# Editing a minibinder against an Anaerococcus DUF5301 protein

The target was a DUF5301 domain-containing protein from Anaerococcus.

Target sequence: MTKNKKWIMLITIIVGIFLIRNYNLHPRHAKIPKLENIIKITLIDINNGKGVKKITIDKKSDVNKFLDILKKSKKTNEYSVSDLPNKDRYTIVMFKLSEGGKIINSIYEENNSVYFEQAYYGIFKLDYENTEELKKTIDNKGKKQDILVNIDDIFKDDF

Starting binder sequence: SKEAIVAFIEEVIEDLIDDLQKAIDKEKDEENKKFLEERKKIAERAKFFLKTKKENGEEVDLEEIYNVASEIVYLKGQLQMFIERNQ

In silico complex, binder last:
């Protein structure tokens, strides 16, 4: 298949899915991993393209509290059109899975609201109370470590 | 099938990465090269997203397919506009 035919087919796929969306395929809730499948949550604060802080939450009760807060988030009308927020400051949220692999999401703040973005799936808003509870969980339960790494390094290995 | 659509999208991403690399190899202006390299990194992360789904044994949702494909078309458009401006 020629490159031009591939691009036409890709656009056709996009249009097809757009039409199906009118048939009620919009996600309603964040896709939160099950607690038993998670070894730990790693948060990486990003500032101007660099990871500057690493926060680890690995106690099961603390992981569960973090997940419960995210489950209360509400779907916005915004689309997640990239893997990472196009912002100078945000937090990578990495779920390390027990069977291997990881899930990478993000959290960012905009207009005094905190948003949880699942790459290419959806953007979810935390209300004020859930935002404060999330911040307390991170501050009180996270093992904090100052770092300085490029984003590419965060995606590479057992980071 | 979703698996066939994902495999097709991965192929299109590879074609885009190759096209971006050819443009980078030809480019002499450092600002233009940086622009192209940033677009290539975005395409590479989209590829990595799809690979990660396979590695996790996760199905790629229709919403995810839509948004990944849309980003790849957008990146293609950015590359095409770049080529037309620099002729």
């Amino acid at each position: 298949m020629t490159k031009n035919k591939k691009w036409i087919m890709l656009i056709t796929i996009i249009v097809g899915i757009f039409l199906i969306r009118n048939y009620n395929l919009h996600p309603r809730h964040a896709k939160i991993p099950k607690l038993e499948n998670i070894i730990k949550i790693t948060l990486i604060d990003i500032n101007n393209g660099k990871g500057v802080k690493k926060i680890t939450i690995d106690k099961k009760s603390d992981v569960n509290k973090f997940l419960d807060i995210l489950k209360k988030s509400k779907k916005t009308n915004e689309y997640s059109v990239s893997d990472l927020p196009n912002k100078d400051r945000y937090t990578i949220v990495m779920f390390k899975l027990s069977e291997g692999g990881k899930i990478i999401n993000s959290i960012y703040e905009e207009n005094n609201s905190v948003y949880f973005e699942q790459a290419y799936y959806g953007i979810f808003k935390l209300d004020y109370e859930n935002t404060e509870e999330l911040k307390k969980t991170i501050d009180n339960k996270g093992k904090k470590q100052d770092i300085l790494v490029n984003i590419d390094d965060i995606f590479k290995d057992d980071f | 099938s979703k698996e066939a659509i994902v495999a097709f999208i991965e192929e299109v991403i590879e074609d885009l990465i190759d096209d971006l690399q050819k443009a980078i190899d030809k480019e002499k202006d450092e600002e233009n090269k940086k622009f192209l390299e940033e677009r290539k990194k975005i395409a590479e992360r989209a590829k990595f997203f799809l690979k990660t789904k396979k590695e996790n044994g996760e199905e790629v949702d229709l919403e995810e397919i839509y948004n990944v494909a849309s980003e790849i078309v957008y990146l293609k458009g950015q590359l095409q506009m770049f080529i037309e401006r620099n002729q």

All structures and changes in binding described here were predicted by computer, not measured.

## Trial 1

With p.Asp19Pro, p.Ala46Pro, p.Asp61Glu and p.Ile72Glu in place, the binder was predicted to fall far short of the starting design. Pro19 lost the aspartate's salt bridge to target Lys3, and Glu72 put a charge against target Trp7. Glu61 gained a salt bridge to target Lys31, and Pro46 leaned on target Tyr120. Both prolines sat in helices, which proline tends to disrupt, so they were plausible but unproven culprits.

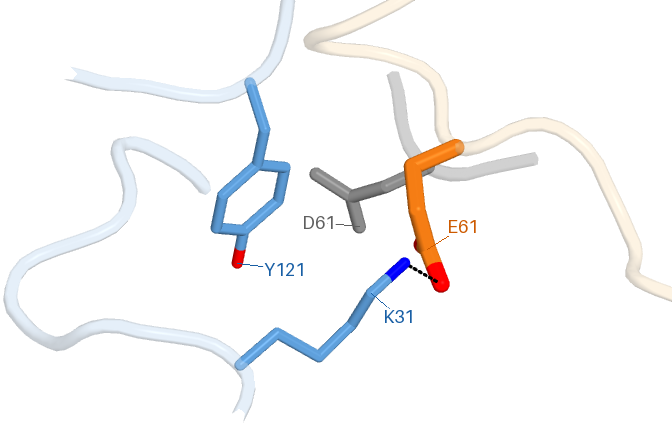
The p.Asp61Glu edit near target Lys31 and Tyr121, with the old side chain gray, the new one orange and target residues blue. Dashes in these pictures mark polar contacts in a single prediction; a bond that most other predictions lack is treated as absent in the text.

## Trial 2

After p.Phe49Leu, p.Val68Ile and p.Lys76Val, the modelled interface was less stable than the starting one. In the binder's second helix, Phe49 had covered target Ala119 and Tyr120, whereas leucine reached only Tyr120. Ile68 and Val76 kept their predecessors' partners, target Tyr120 and Trp7 respectively. Losing the broad aromatic ring may have hurt, though the edits were not tested separately.

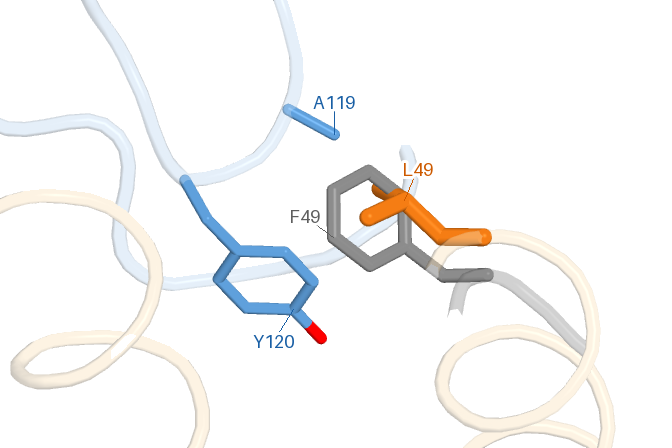
The p.Phe49Leu edit beside target Ala119 and Tyr120.

## Trial 3

Together, p.Ile42Lys, p.Phe48Asn, p.Glu58Ile and p.Lys76Tyr left predicted affinity about where it was, so the starting design stayed. Binder position 48 traded nonpolar contact with target Phe155 for a hydrogen bond to target Asp83, while Ile58, in a loop, settled against target Ile103. Lys42 only grazed target Tyr120, and Tyr76 stayed on target Trp7. Gains and losses may have cancelled.

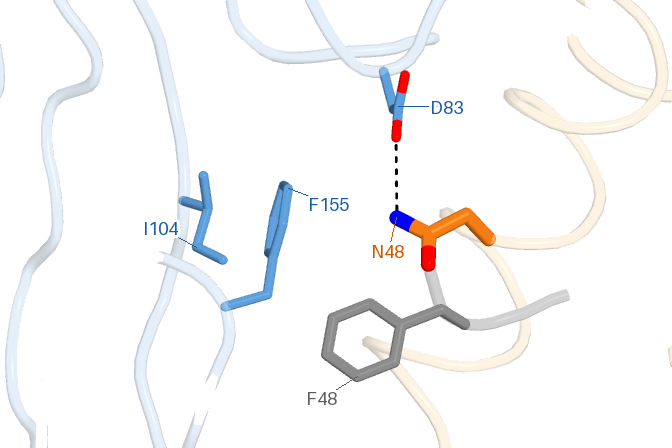
The p.Phe48Asn edit with target Asp83, Ile104 and Phe155.

## Trial 4

The combination of p.Asp19Asn, p.Arg45Ser, p.Phe48Tyr and p.Asp61Glu sharply reduced predicted affinity. Binder Arg45 had paired with target Asp83 and lain against Leu84 and Phe155, but the short, neutral serine only brushed the surface. Tyr48 lost target Phe155, and Asn19 lost the salt bridge to target Lys3. Glu61 again paired with target Lys31. Stripping contacts from two helices at once probably outweighed that gain.

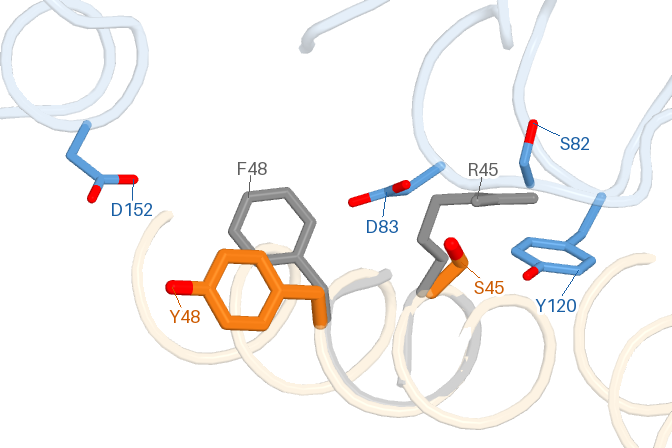
The p.Arg45Ser and p.Phe48Tyr edits near target Ser82, Asp83, Tyr120 and Asp152, with the old binder laid onto the new pose.

## Trial 5

Carrying p.Lys41Arg alone, the binder was predicted to match the starting design, and the edit was not kept. Lys41, in the second helix, had formed a salt bridge with target Asp152. Arginine kept the positive charge but scarcely reached that partner, suggesting that the bridge contributed little.

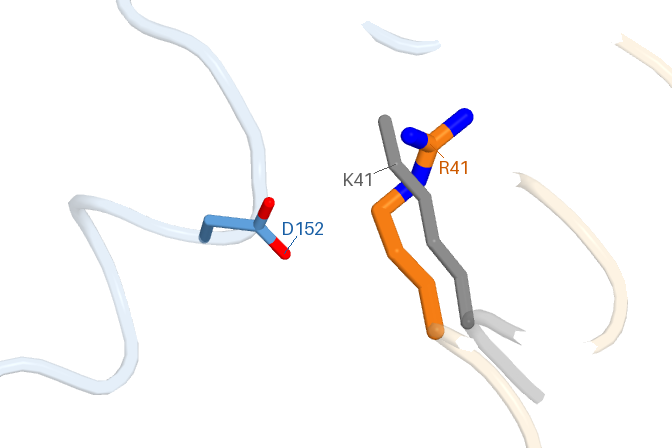
The p.Lys41Arg edit near target Asp152.

## Trial 6

The interface after p.Glu63Val was predicted to be more stable, and this became the best design so far. In the binder's third helix, Glu63 had formed a salt bridge with target Arg21 and touched Tyr121. Valine gave up the bridge, kept Tyr121 and added target Pro27. Nearby, binder Tyr66 shifted from target Arg21 to Leu25. A small nonpolar side chain probably suited these rings better than a carboxylate, which is costly to pull out of water.

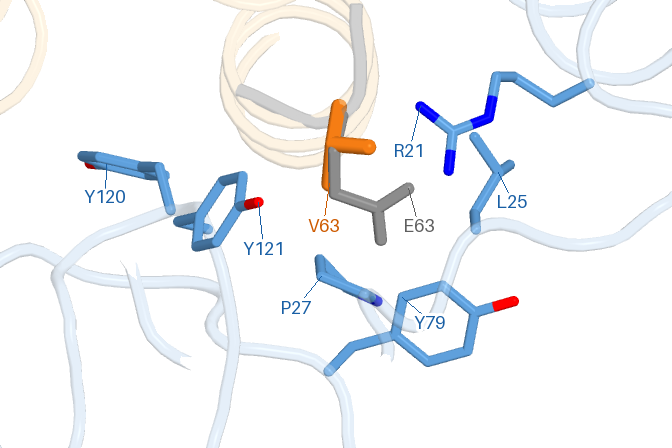
The p.Glu63Val edit among target Arg21, Leu25, Pro27 and Tyr121.

## Trial 7

Introducing p.Asp18Glu left predicted affinity level with the best design so far, and the edit was dropped. Asp18, in the binder's first helix, had no lasting contact with the target. The longer glutamate just brushed target Lys3, apparently too lightly for the opposite charges to matter.

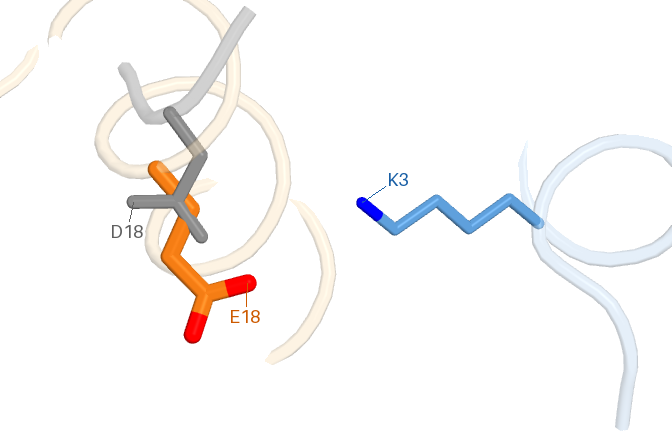
The p.Asp18Glu edit near target Lys3.

## Trial 8

The p.Ile9Lys, p.Leu16Met and p.Asn56Leu substitutions greatly reduced predicted affinity. The variant could not be placed reliably on the target, so its contacts were unknown. Previously, binder Ile9 and Leu16 had rested against target Leu10 and Trp7, and Asn56 had hydrogen-bonded to the backbone of target Lys102. Leucine's side chain cannot make that bond, and lysine brought charge to a nonpolar site. Either could have contributed.

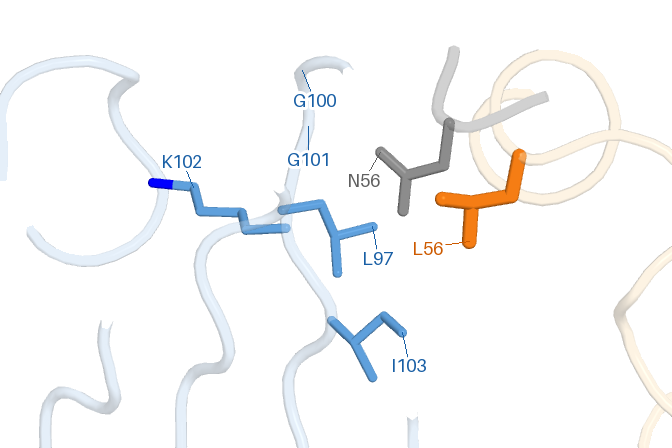
The p.Asn56Leu edit near target Leu97, Gly101 and Lys102, with the variant laid onto the earlier design's pose.

## Trial 9

With p.Arg85Ala in place, the binder performed about as well in prediction as the best design so far, which was retained. Position 85 lay near the end of the binder's third helix, where neither side chain consistently met the target. That probably explained the indifference to losing a charge.

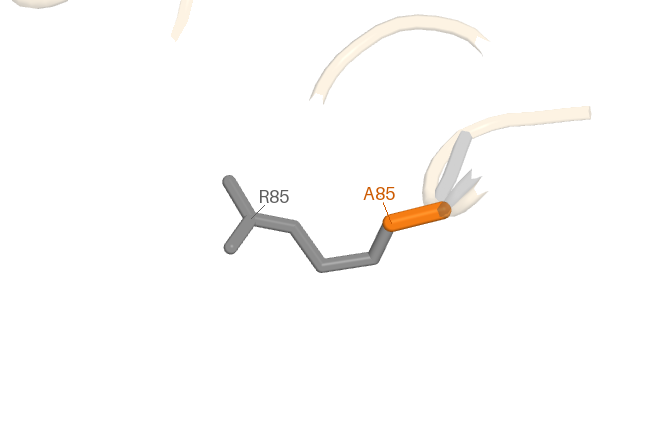
The p.Arg85Ala edit, with the old binder laid onto the new pose and no target residue close enough to draw.

## Trial 10

After p.Lys76His, the modelled interface was about as stable as before, and the edit was not adopted. Both side chains lay against target Trp7. Lysine's long stem and histidine's flat ring can each cover part of a tryptophan, which may have made them interchangeable here.

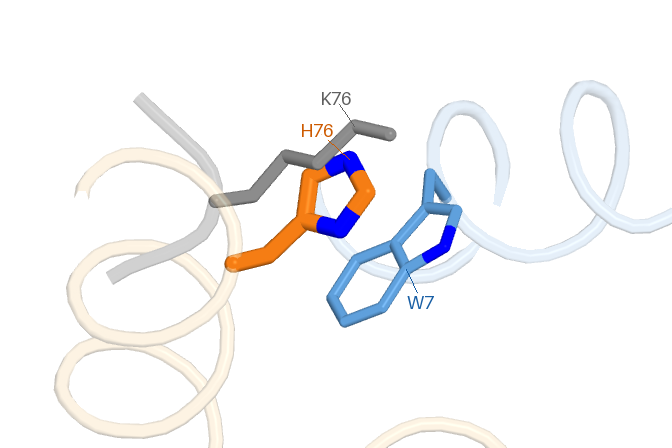
The p.Lys76His edit against target Trp7.

## Trial 11

The p.Ala69Ile edit made no clear difference to predicted affinity and was set aside. Binder Ala69 already touched target Leu10 and Ile14, and isoleucine added Ile13. Contacts shifted around it, with binder Val12 gaining target Leu10 and binder Ile72 losing target Trp7. The extra bulk seemed to rearrange the packing without improving it.

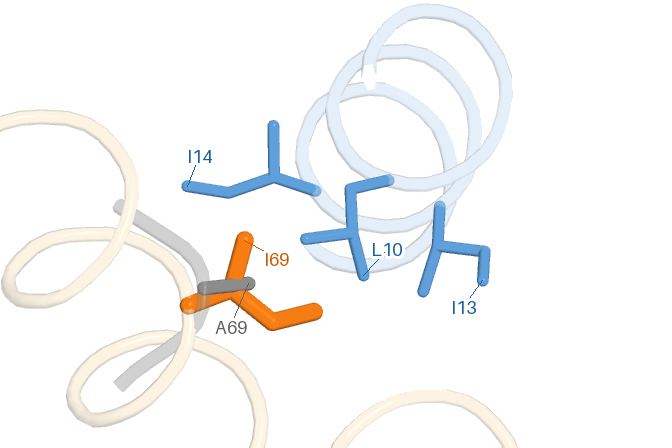
The p.Ala69Ile edit among target Leu10, Ile13 and Ile14.

## Trial 12

Combining p.Glu55Lys, p.Val73Leu and p.Lys76His enhanced predicted affinity, and all three entered the best design so far. Reversing the charge at binder position 55 created a salt bridge to target Asp157. Val73 had touched target Trp7, Leu10 and Ile14, while the longer leucine sat against Ile11 and Ile14. His76 stayed on target Trp7. Since histidine alone had been neutral, the new bridge, the repacking or both were likelier sources of the gain.

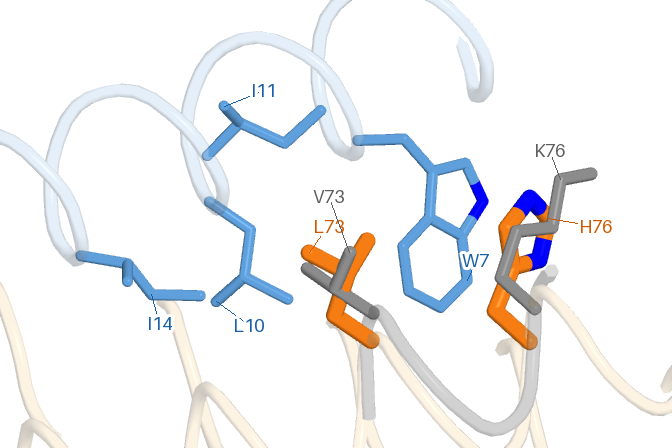
The p.Val73Leu and p.Lys76His edits beside target Trp7, Leu10, Ile11 and Ile14.

## Trial 13

With p.Glu58Gly, p.Asp61Gln and p.Glu71Val in place, the binder was predicted to match the best design so far, and none was kept. Binder Glu71 had touched target Val81, Ser82 and Tyr120, hydrogen-bonding to the tyrosine. Valine retained only Val81. Gln61 stayed against target Tyr121, and Gly58 gave up a faint contact with target Ile103. The hydrogen bond appeared dispensable, at least alongside these loop edits.

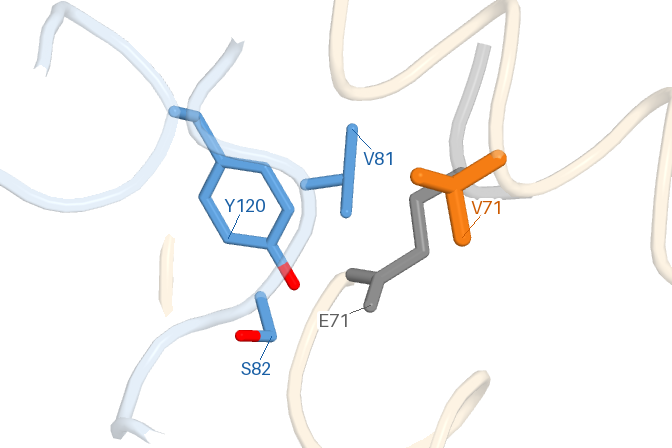
The p.Glu71Val edit near target Val81, Ser82 and Tyr120.

## Trial 14

The interface after p.Glu71Asn was predicted to be about as stable as before, so glutamate stayed. Asparagine lost target Ser82 but kept Val81 and the hydrogen bond to Tyr120. As in the previous trial, the binder did not seem to need a negative charge here.

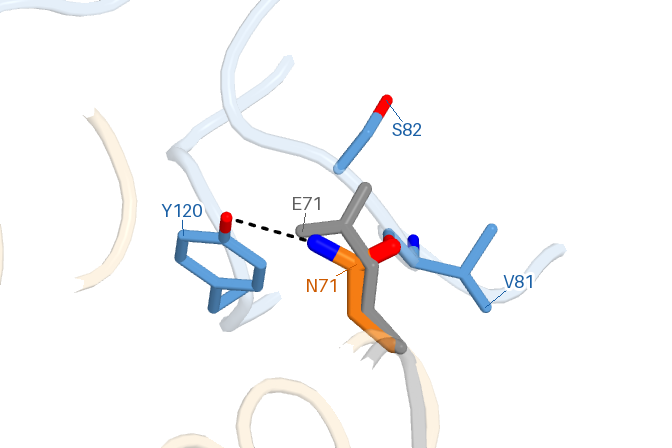
The p.Glu71Asn edit beside target Val81, Ser82 and Tyr120.

## Trial 15

Together, p.Lys41Arg, p.Glu71His and p.Arg85Ala left predicted affinity essentially unchanged and were not carried forward. His71 kept the glutamate's contacts and added a hydrogen bond to the backbone of target Val81. This time Arg41 paired with target Asp152, while Ala85 remained off the interface. Elsewhere, binder Lys55 lost its salt bridge and Asn56 its hydrogen bond to the target backbone, perhaps offsetting any gain.

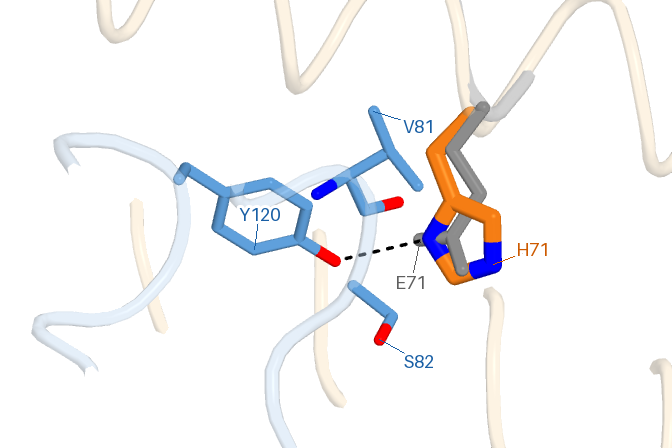
The p.Glu71His edit with target Val81, Ser82 and Tyr120.

## Trial 16

The p.Lys55Ile, p.Leu62Arg, p.Asn67Gln and p.Glu71His substitutions raised predicted affinity, and all four joined the best design so far. Ile55 gave up the salt bridge to target Asp157 and only skimmed Gly100 and Gly101. Arg62 kept the leucine's contact with target Ile17 and reached Asn22, fitting arginine's nonpolar stem and polar tip. Gln67 exchanged target Ser80 for Tyr79 and stayed against Tyr120, though without the hydrogen bond to its backbone. His71 again bonded to target Tyr120 and the Val81 backbone. The longer reach at 62 and 67 may have helped, but no edit was isolated.

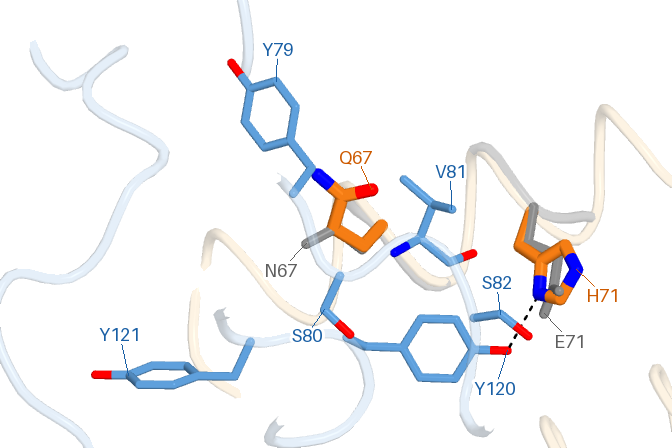
The p.Asn67Gln and p.Glu71His edits among target Tyr79, Ser80, Val81, Ser82 and Tyr120.

## Trial 17

With p.Phe8Met, p.Arg45Pro, p.Phe49Tyr and p.Ile72Val in place, the binder was predicted to do far worse than the best design so far. No dependable binding arrangement emerged, so only the old contacts could be read. Binder Phe8 had spanned target Lys6, Met9, Leu10 and Ile13, Phe49 had covered target Ala119 and Tyr120, and Ile72 had touched target Trp7. Proline at 45 could not replace the salt bridge to target Asp83 and probably strained the helix, though the other edits may have shared the blame.

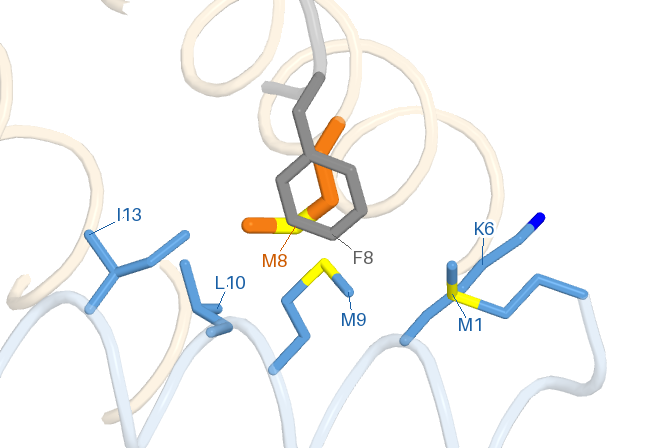
The p.Phe8Met edit near target Lys6, Met9, Leu10 and Ile13.

## What the target wants from a binder

The best design overall came from trial 16 and was predicted to bind far better than the start. It carried p.Glu55Ile, p.Leu62Arg, p.Glu63Val, p.Asn67Gln, p.Glu71His, p.Val73Leu and p.Lys76His.

Final binder sequence: SKEAIVAFIEEVIEDLIDDLQKAIDKEKDEENKKFLEERKKIAERAKFFLKTKKINGEEVDRVEIYQVASHILYLHGQLQMFIERNQ

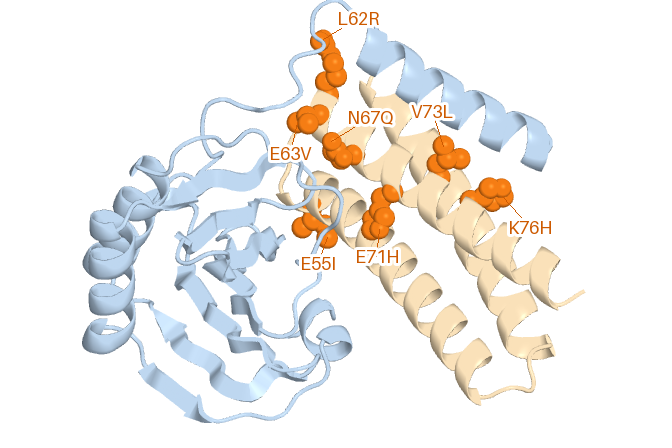
The whole final complex, with the target pale blue, the binder pale orange and side chains that differ from the start as orange spheres.

The predictions favored a largely nonpolar face against the target helix running from Trp7 to Phe18, supplied by binder Phe8, Val12, Leu16, Ile65, Tyr66, Ala69, Ile72 and Leu73. Around target Tyr120 and Tyr121, they favored a small nonpolar residue at binder position 63, the only improvement traced to a single edit, and were consistent with keeping Phe49. Long polar side chains at 62 and 67 helped or were tolerated as part of a group, while 71 and 76 accepted varied chemistry.

The favored designs also kept binder Asp15 and Asp19 facing target Lys6 and Lys3, Arg45 paired with target Asp83, and Asn56 bonded to the backbone of target Lys102. Other salt bridges, at binder positions 41, 55 and 63, appeared expendable.

The predictions argued against proline in the helices, new charges at nonpolar positions 9 and 72, and removal of Asp19, Arg45, Phe49 or Asn56. Each of these occurred only alongside other edits, so they remained suspected hazards rather than established causes.